Scientist: The target is an acyl dehydratase from Moraxellaceae: MSQTLDIKNLSIGMKADASHLITDTDVRAFAEVSKDYNPIHLDDDYAKSTSFGRRIAHGAMVASYFSSLFATKLPGPGCIYVAQETKFKKPVFIEDTVLVEIEVVDINIERKRVFFATRCLVNDVEVLSGKAEIYIP

The starting antibody Fv, numbered sequentially along each chain, is: VH: QVQLVQSGAEVKKPGASVKVSCKAFGYNIADYGMHWVRQAPGQGLEWVGWIIDEDGRTNYAQKFQGRVTMTRDTSISTAYMELSRLRSDDTAVYYCARFKQSPDLQDIWGQGTMVTVSS VL: DIQMTQSPSSVSASVGDRVTIACRASESIGGALNWYQQRPGKAPQLLIYAASRLDSGVPSRFSGSGSGTDFTLTINSLQPEDFATYYCQQSYTSPYTFGGGTKLEIK

Predicted structure:
Amino acid sequence: MSQTLDIKNLSIGMKADASHLITDTDVRAFAEVSKDYNPIHLDDDYAKSTSFGRRIAHGAMVASYFSSLFATKLPGPGCIYVAQETKFKKPVFIEDTVLVEIEVVDINIERKRVFFATRCLVNDVEVLSGKAEIYIP
Amino acid sequence: QVQLVQSGAEVKKPGASVKVSCKAFGYNIADYGMHWVRQAPGQGLEWVGWIIDEDGRTNYAQKFQGRVTMTRDTSISTAYMELSRLRSDDTAVYYCARFKQSPDLQDIWGQGTMVTVSS
Amino acid sequence: DIQMTQSPSSVSASVGDRVTIACRASESIGGALNWYQQRPGKAPQLLIYAASRLDSGVPSRFSGSGSGTDFTLTINSLQPEDFATYYCQQSYTSPYTFGGGTKLEIK
């Protein structure tokens, strides 16, 4: 198990990113876990009749990918999610690839807090923006 | 219809800089990211970095950090990669590319720009 | 950085043969793996994205499989135009590293 980076070794501007293909399988699994069975996510015929025209991923599923980056890349295992703010800007469709980014924008060493800008992009167009506060024990 | 056209070959001495241009036709470069990839003679492909989104945010592979600068001028639909403090092992073909990230987006590469660094 | 290891580095084959090329990532990349074909003197061309999705216009004799760390490109019934160098690339996390390449040559 890798260790969380020491907060003294973090710098403003440090980044991590990951890409995720949005699959039918993942959306159906998230529906089961979240209990969000809205047909806009699960039923092609229903989605075709909407203004979206195709099935879309749950916004919360897309946002959940930030958790993976914090825990596995920056700052790493053992960090604690304190707060998150998320704005959903554009729909994410089945078979889109989502680029998930986090960037350190502020550090408070005394309080052991790291502050991140958080973004998701599809085709380099921002579909989700926000910020997060992470505690490093 | 969509294509990327790069500037011509360059010959440079060690310690100099090179700026490669990449002009986009058929789409707005502010709407899509631009990646840069190089290939030394007889060698494999190596990712250099990207410039993405409306703000032109950049990300560089660690080995180029501090020596590479990627910019763009959306008014002339052109992206640039500048590599400074050139060494002989920077001799390569440099490609610009727009990578596919959805089923409807085309993966597009420029024709490549040969940069030769020799004393 | 994620290291991508391709094998074999070269392969000789005849028109009509079936060829399989392996690509291994040093850590899990999920399905974020692309396959490129490069002919001499040309830019790379995308064949397969997301491990198994065929890019538009790519012949159905090409297929990709795998997830996590182990991936395979298969070419069924080789054609003369398929003799080229093939690269895998992970697009999970930057830097988007490439495998060392596999040169496919006429036997």
């Amino acid at each position: 198990m890798s260790q969380t980076l020491d907060i003294k070794n973090l710098s403003i501007g440090m980044k991590a990113d990951a890409s995720h293909l949005i699959t039918d399988t993942d959306v159906r699994a998230f529906a089961e876990v979240s209990k969000d069975y809205n047909p806009i996510h699960l039923d092609d015929d229903y989605a075709k009749s909407t203004s979206f025209g195709r099935r879309i991923a749950h916004g919360a599923m897309v946002a959940s990918y930030f958790s993976s980056l914090f825990a596995t890349k920056l700052p790493g295992p053992g960090c604690i999610y304190v707060a998150q703010e998320t704005k959903f800007k554009k729909p994410v469709f089945i078979e889109d690839t989502v680029l998930v980014e986090i960037e350190v924008v502020d550090i408070n060493i005394e309080r052991k807090r790291v502050f991140f800008a958080t973004r998701c992009l599809v085709n380099d167009v921002e579909v989700l923006s926000g910020k997060a506060e992470i505690y490093i024990p | 219809q969509v294509q990327l056209v790069q500037s011509g070959a360059e010959v440079k001495k060690p310690g100099a800089s090179v700026k490669v241009s990449c002009k986009a036709f058929g789409y707005n470069i502010a709407d899509y990211g631009m990646h840069w990839v190089r290939q030394a003679p007889g060698q494999g492909l190596e990712w250099v970095g990207w410039i993405i989104d409306e703000d032109g945010r950049t990300n560089y592979a660690q080995k180029f950090q501090g020596r590479v600068t990627m910019t763009r001028d959306t008014s002339i639909s052109t992206a640039y990669m500048e590599l400074s403090r050139l060494r002989s092992d920077d001799t390569a073909v440099y490609y610009c590319a727009r990578f596919k990230q959805s089923p409807d987006l085309q993966d597009i590469w420029g024709q490549g720009t040969m940069v030769t660094v020799s004393s | 950085d994620i290291q991508m290891t391709q094998s074999p580095s070269s392969v000789s084959a005849s028109v009509g043969d079936r060829v399989t090329i392996a690509c291994r990532a040093s850590e899990s990349i999920g399905g974020a793996l692309n396959w490129y074909q490069q002919r001499p003197g040309k830019a790379p061309q995308l064949l397969i994205y997301a491990a198994s999705r065929l890019d538009s216009g790519v012949p159905s004799r090409f297929s990709g499989s795998g997830s996590g760390t182990d991936f395979t490109l298969t070419i069924n019934s080789l054609q003369p135009e398929d003799f080229a160098t093939y690269y895998c690339q992970q697009s999970y996390t930057s830097p988007y590293t490439f495998g060392g390449g596999t040169k496919l040559e006429i036997k």

Colleague: Every structure and effect discussed here comes from computation, not measurement.

Scientist: In the mutant H:R57I+L:A50M+L:S94M, the heavy chain loses H:Arg57, which forms a salt bridge with target Glu101 and rests against Arg119. The light chain loses L:Ala50, which grazes target Leu21, and L:Ser94, which hydrogen-bonds to Asp17. Is this predicted to be a weaker binder?

Colleague: Yes, far weaker, and no reliable pose emerges. Trading polar contacts for hydrophobic side chains may be responsible, but no single mutation can be blamed.

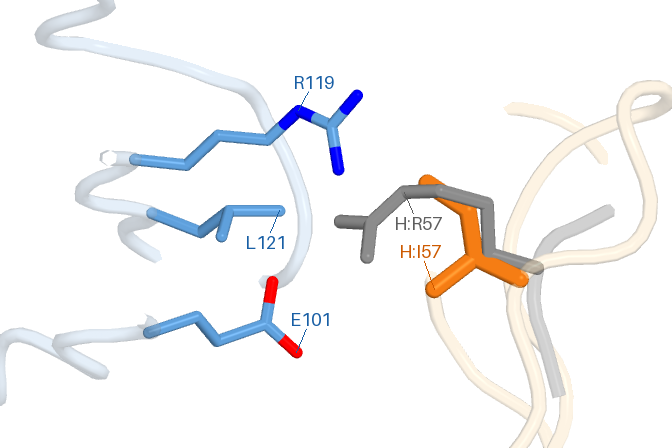
H:R57I is overlaid on the parent pose near target Glu101, Arg119 and Leu121, with the old side chain gray, the new one orange and target residues blue. Only one of the repeated predictions is pictured each time, with dashes for its possible hydrogen bonds; some don't hold up in repeat predictions, and the text doesn't count them.

Scientist: H:Ile52 lies against target Asp124. Is H:I52R likely to strengthen binding?

Colleague: No, it probably weakens it. The arginine keeps that contact and pairs with target Glu101, while H:Asp53 pairs with target Arg119. However, H:Arg52 also sits near Arg119, and H:Arg57 already engages Glu101, so crowded positive charges may outweigh the gains.

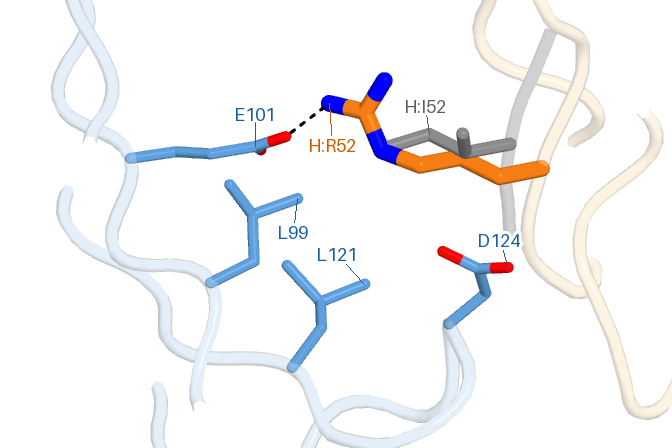
H:I52R is shown with target Leu99, Glu101, Leu121 and Asp124.

Scientist: H:Tyr32 leans on target Asn123, H:Ser102 hydrogen-bonds to it, and L:Ala50 brushes Leu21. I'm worried H:Y32K+H:S102Y+L:A50M might wreck binding. Should I be?

Colleague: Yes, binding is predicted to worsen sharply, with no dependable pose. Disturbing the residues around target Asn123 is a plausible cause, though the mutations are not separated.

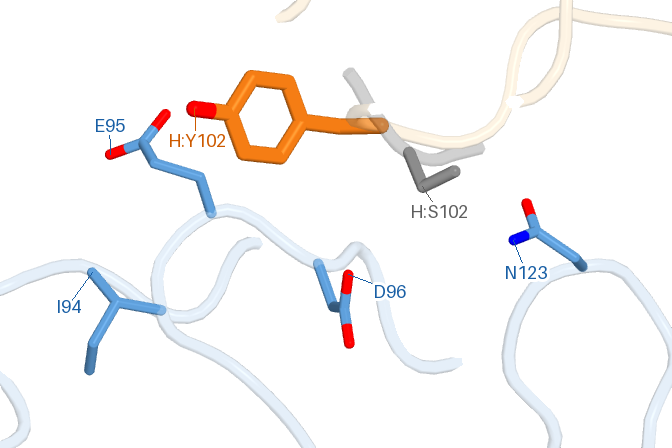
H:S102Y is overlaid on the parent pose beside target Ile94, Glu95, Asp96 and Asn123.

Scientist: H:Asn59 skims target Lys15 and Asp17, while L:Thr93 and L:Ser94 hydrogen-bond with Asp17. Does H:N59D+L:T93N+L:S94I weaken predicted binding?

Colleague: Yes, greatly, and the antibody cannot be placed with confidence. The mutant may disrupt hydrogen bonding to target Asp17 while bringing a like charge near it.

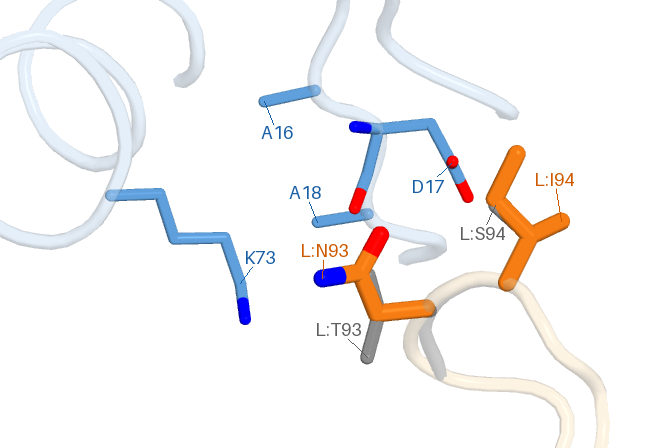
L:T93N+L:S94I is overlaid on the parent pose near target Ala16, Asp17, Ala18 and Lys73.

Scientist: H:Pro103, in CDR-H3, sits against target Glu95. Is H:P103E likely to strengthen binding?

Colleague: No, it is expected to weaken it severely, leaving the pose uncertain. Glutamate may be repelled by target Glu95 and Asp96, and losing proline may loosen the loop.

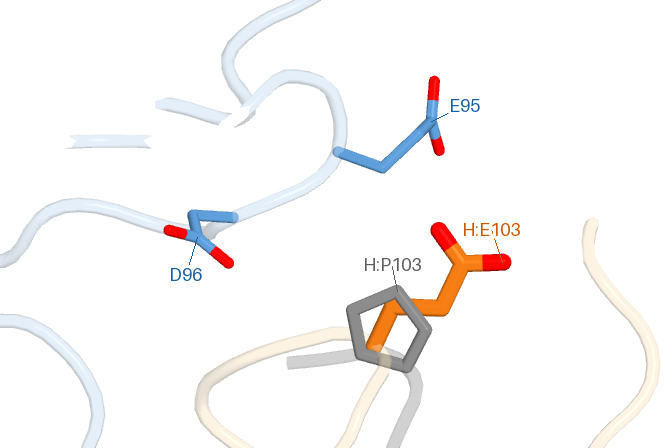
H:P103E is overlaid on the parent pose next to target Glu95 and Asp96.

Scientist: H:Gln101 shares a backbone hydrogen bond with target Thr97 and touches Asn123, while H:Asp55 and H:Asp104 have no consistent partners. Should I worry that H:D55E+H:Q101N+H:D104P might wreck binding?

Colleague: No, it is predicted to enhance it, and this becomes the parent sequence. H:Asn101 bonds to target Thr97 through its backbone, and H:Ser102 gains a hydrogen bond to the Thr97 backbone. H:Glu55 just reaches target Arg119. H:Pro104 makes no lasting contact but may steady the loop, although the credit belongs to the set.

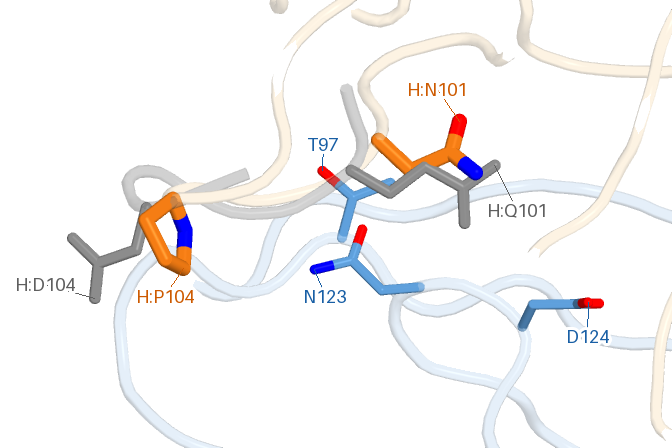
H:Q101N+H:D104P is shown with target Thr97, Asn123 and Asp124.

Scientist: H:Lys100, in the same loop, has no regular target contact. Does H:K100S make a weaker binder in the predictions?

Colleague: Yes, much weaker, with no trustworthy pose. The contacts do not explain why.

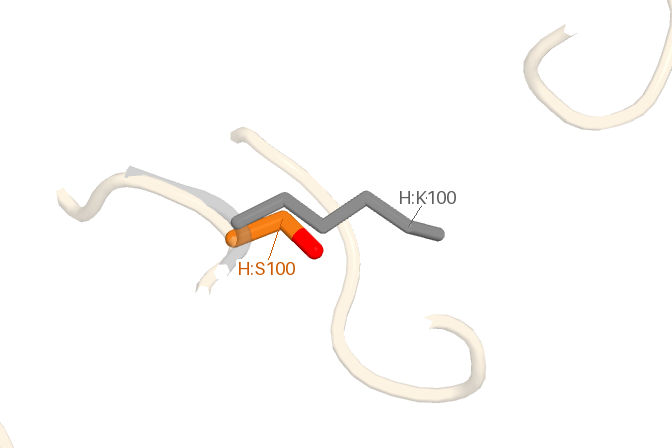
H:K100S is overlaid on the parent pose, with no target residue close enough to draw.

Scientist: H:Ile52 now only brushes target Leu99, Glu101 and Asp124. Is H:I52R likely to strengthen binding in this parent sequence?

Colleague: Yes, predicted binding improves, and the mutation is carried forward. H:Arg52 forms a salt bridge with target Glu101 and lies against Leu121 and Asp124, still near Arg119. H:Arg57 gives up Glu101 and pairs with target Glu103, so the arginines may now benefit from having separate partners.

Elsewhere, H:Asn101 gains a hydrogen bond to target Asn123, L:Thr93 gains one to Asp17, and L:Ala50 settles against Leu21. H:Trp50 and L:Thr93 lose their packing against target Leu99 and Lys73, respectively.

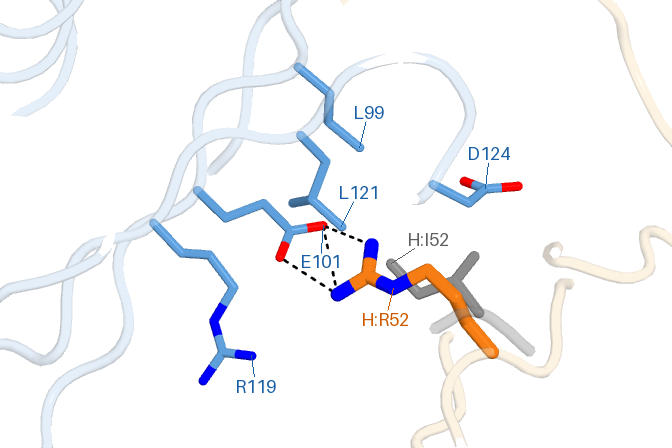
H:I52R is shown among target Leu99, Glu101, Arg119, Leu121 and Asp124.

Scientist: H:Pro103 grazes target Glu95, Asp96 and Asn123, L:Ala50 rests on Leu21, and L:Tyr96 skims Asp17 and Leu99. I'm worried H:P103Y+L:A50V+L:Y96N might ruin binding. Should I be?

Colleague: Yes, predicted binding falls steeply, and no convincing pose remains. Added bulk at H:103 or L:50 may fit poorly, or losing the L:Tyr96 ring may matter.

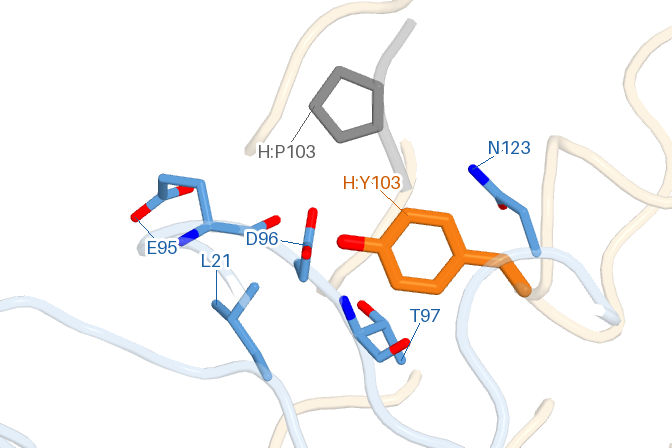
H:P103Y is overlaid on the parent pose near target Leu21, Glu95, Asp96, Thr97 and Asn123.

Scientist: L:Pro95, in CDR-L3, has no stable target contact. Does L:P95T weaken modelled binding?

Colleague: No, it is about unchanged, and the parent sequence stays. Threonine does not engage the target either, and shifts elsewhere may cancel out. H:Tyr32 moves from target Asn123 to Val125, H:His35 replaces H:Gly33 in bonding to Asp124, L:Tyr92 gains a hydrogen bond to Ser19, and H:Thr58 loses its bond to Lys15.

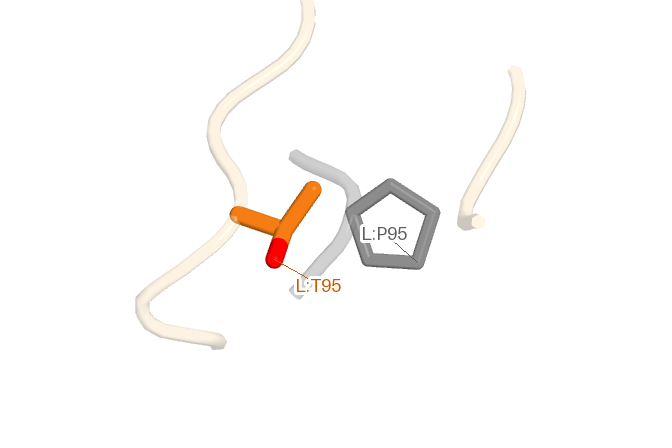
L:P95T is shown with no target residue in drawing range.

Scientist: L:Tyr96 lightly touches target Asp17 and Leu99. Is L:Y96M likely to strengthen binding?

Colleague: No, it is predicted to weaken it. Methionine loses those touches. H:Tyr32, H:Gly33, H:His35 and L:Tyr92 change contacts as in the neutral L:P95T mutant, so the missing ring, perhaps a support for the loops, is the likelier cause.

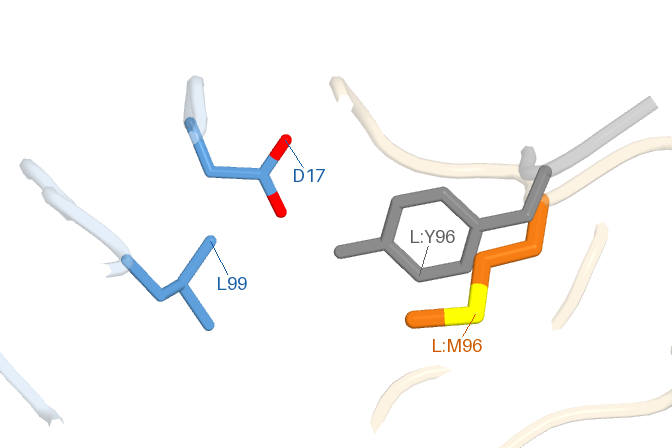
L:Y96M is shown beside target Asp17 and Leu99.

Scientist: H:Arg52 engages target Glu101, Leu121 and Asp124, L:Ile29 has no steady partner, and L:Tyr92 covers target Ala18 and bonds to Ser19. Should I worry about H:R52I+L:I29V+L:Y92D?

Colleague: Yes, binding is predicted to become far worse. H:Ile52 still touches target Leu121 and Asp124 but cannot form the salt bridge. L:Asp92 keeps the backbone bond to target Ser19 but loses Ala18, L:Thr93 loses its bond to the Asp17 backbone, and L:Val29 stays uninvolved. The lost charge pair and aromatic packing may both contribute.

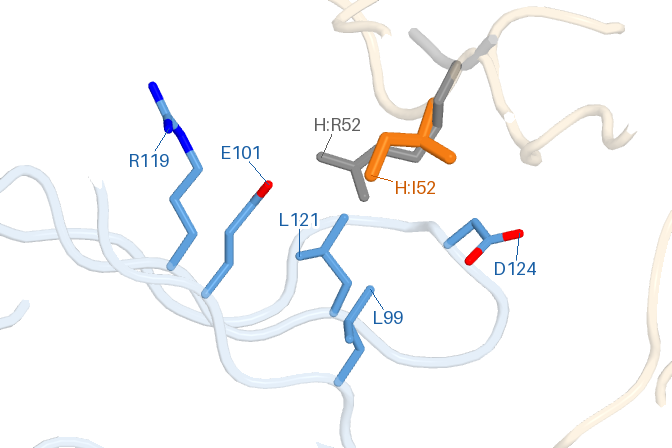
H:R52I is shown with target Leu99, Glu101, Arg119, Leu121 and Asp124.

Scientist: H:Ala30, in CDR-H1, makes no sustained target contact. Does H:A30T lower predicted affinity?

Colleague: No, it is essentially unchanged, presumably because threonine also finds no partner. The mutation is not kept.

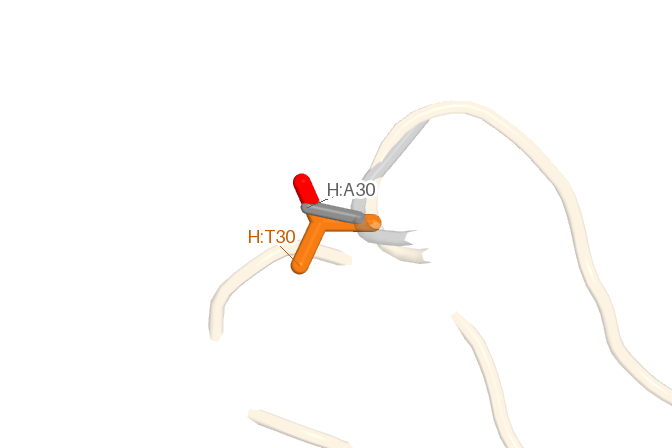
H:A30T is shown with no target residue near enough to include.

Scientist: H:Lys100 now grazes target Asn123, while H:Ala30 and H:Glu54 lack regular contacts. Is H:A30T+H:E54K+H:K100S likely to strengthen binding?

Colleague: No, it is predicted to be neutral, so the parent sequence stands. H:Ser100 also grazes target Asn123, and the other positions remain disengaged. H:K100S was very costly earlier, so the newer parent or the accompanying mutations may compensate, though the contacts do not show how.

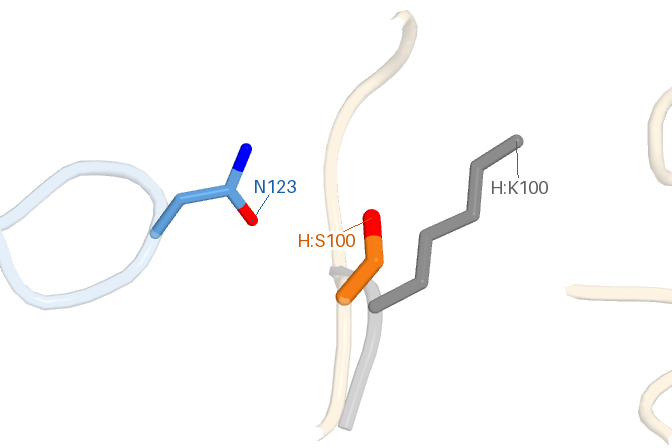
H:K100S is shown near target Asn123.

Scientist: Which design is best overall?

Colleague: The one carrying H:I52R+H:D55E+H:Q101N+H:D104P, predicted to bind far better than the start: VH: QVQLVQSGAEVKKPGASVKVSCKAFGYNIADYGMHWVRQAPGQGLEWVGWIRDEEGRTNYAQKFQGRVTMTRDTSISTAYMELSRLRSDDTAVYYCARFKNSPPLQDIWGQGTMVTVSS VL: DIQMTQSPSSVSASVGDRVTIACRASESIGGALNWYQQRPGKAPQLLIYAASRLDSGVPSRFSGSGSGTDFTLTINSLQPEDFATYYCQQSYTSPYTFGGGTKLEIK

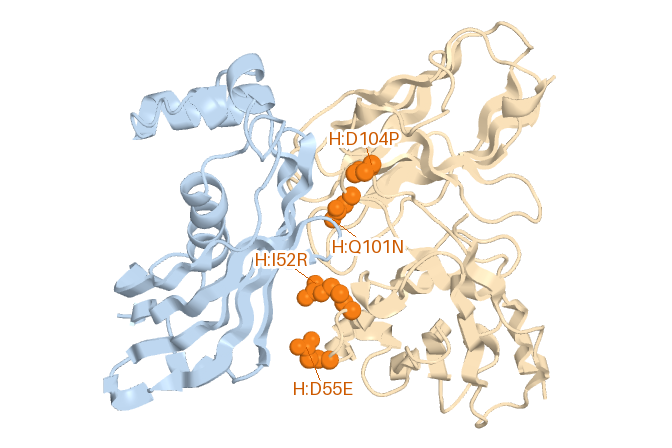
The final complex shows the target in pale blue and the binder in pale orange, with side chains that differ from the start as orange spheres.

Scientist: What does this target want from a binder?

Colleague: The predictions favor arginines at H:52 and H:57 facing target Glu101 and Glu103, although H:Arg52 helps only once H:D55E+H:Q101N+H:D104P is present. In CDR-H3, they favor compact polar H:Asn101 and H:Ser102 bonding to target Thr97 and Asn123, with H:Tyr32 and H:Leu105 packed against Asn123. On the light chain, they favor aromatic L:Tyr92 over target Ala18, small hydroxyl side chains at L:93 and L:94 for Asp17, and positive L:Arg53 for Glu95.

They disfavor glutamate at H:103, beside the target's acidic residues, and methionine in place of L:Tyr96. Hydrophobic replacements for polar contacts also fare badly, though that evidence comes from combined mutations. L:95 and H:30 tolerate threonine, but H:Lys100 shows that a residue with little target contact can still matter, so judge each mutation in its own parent sequence.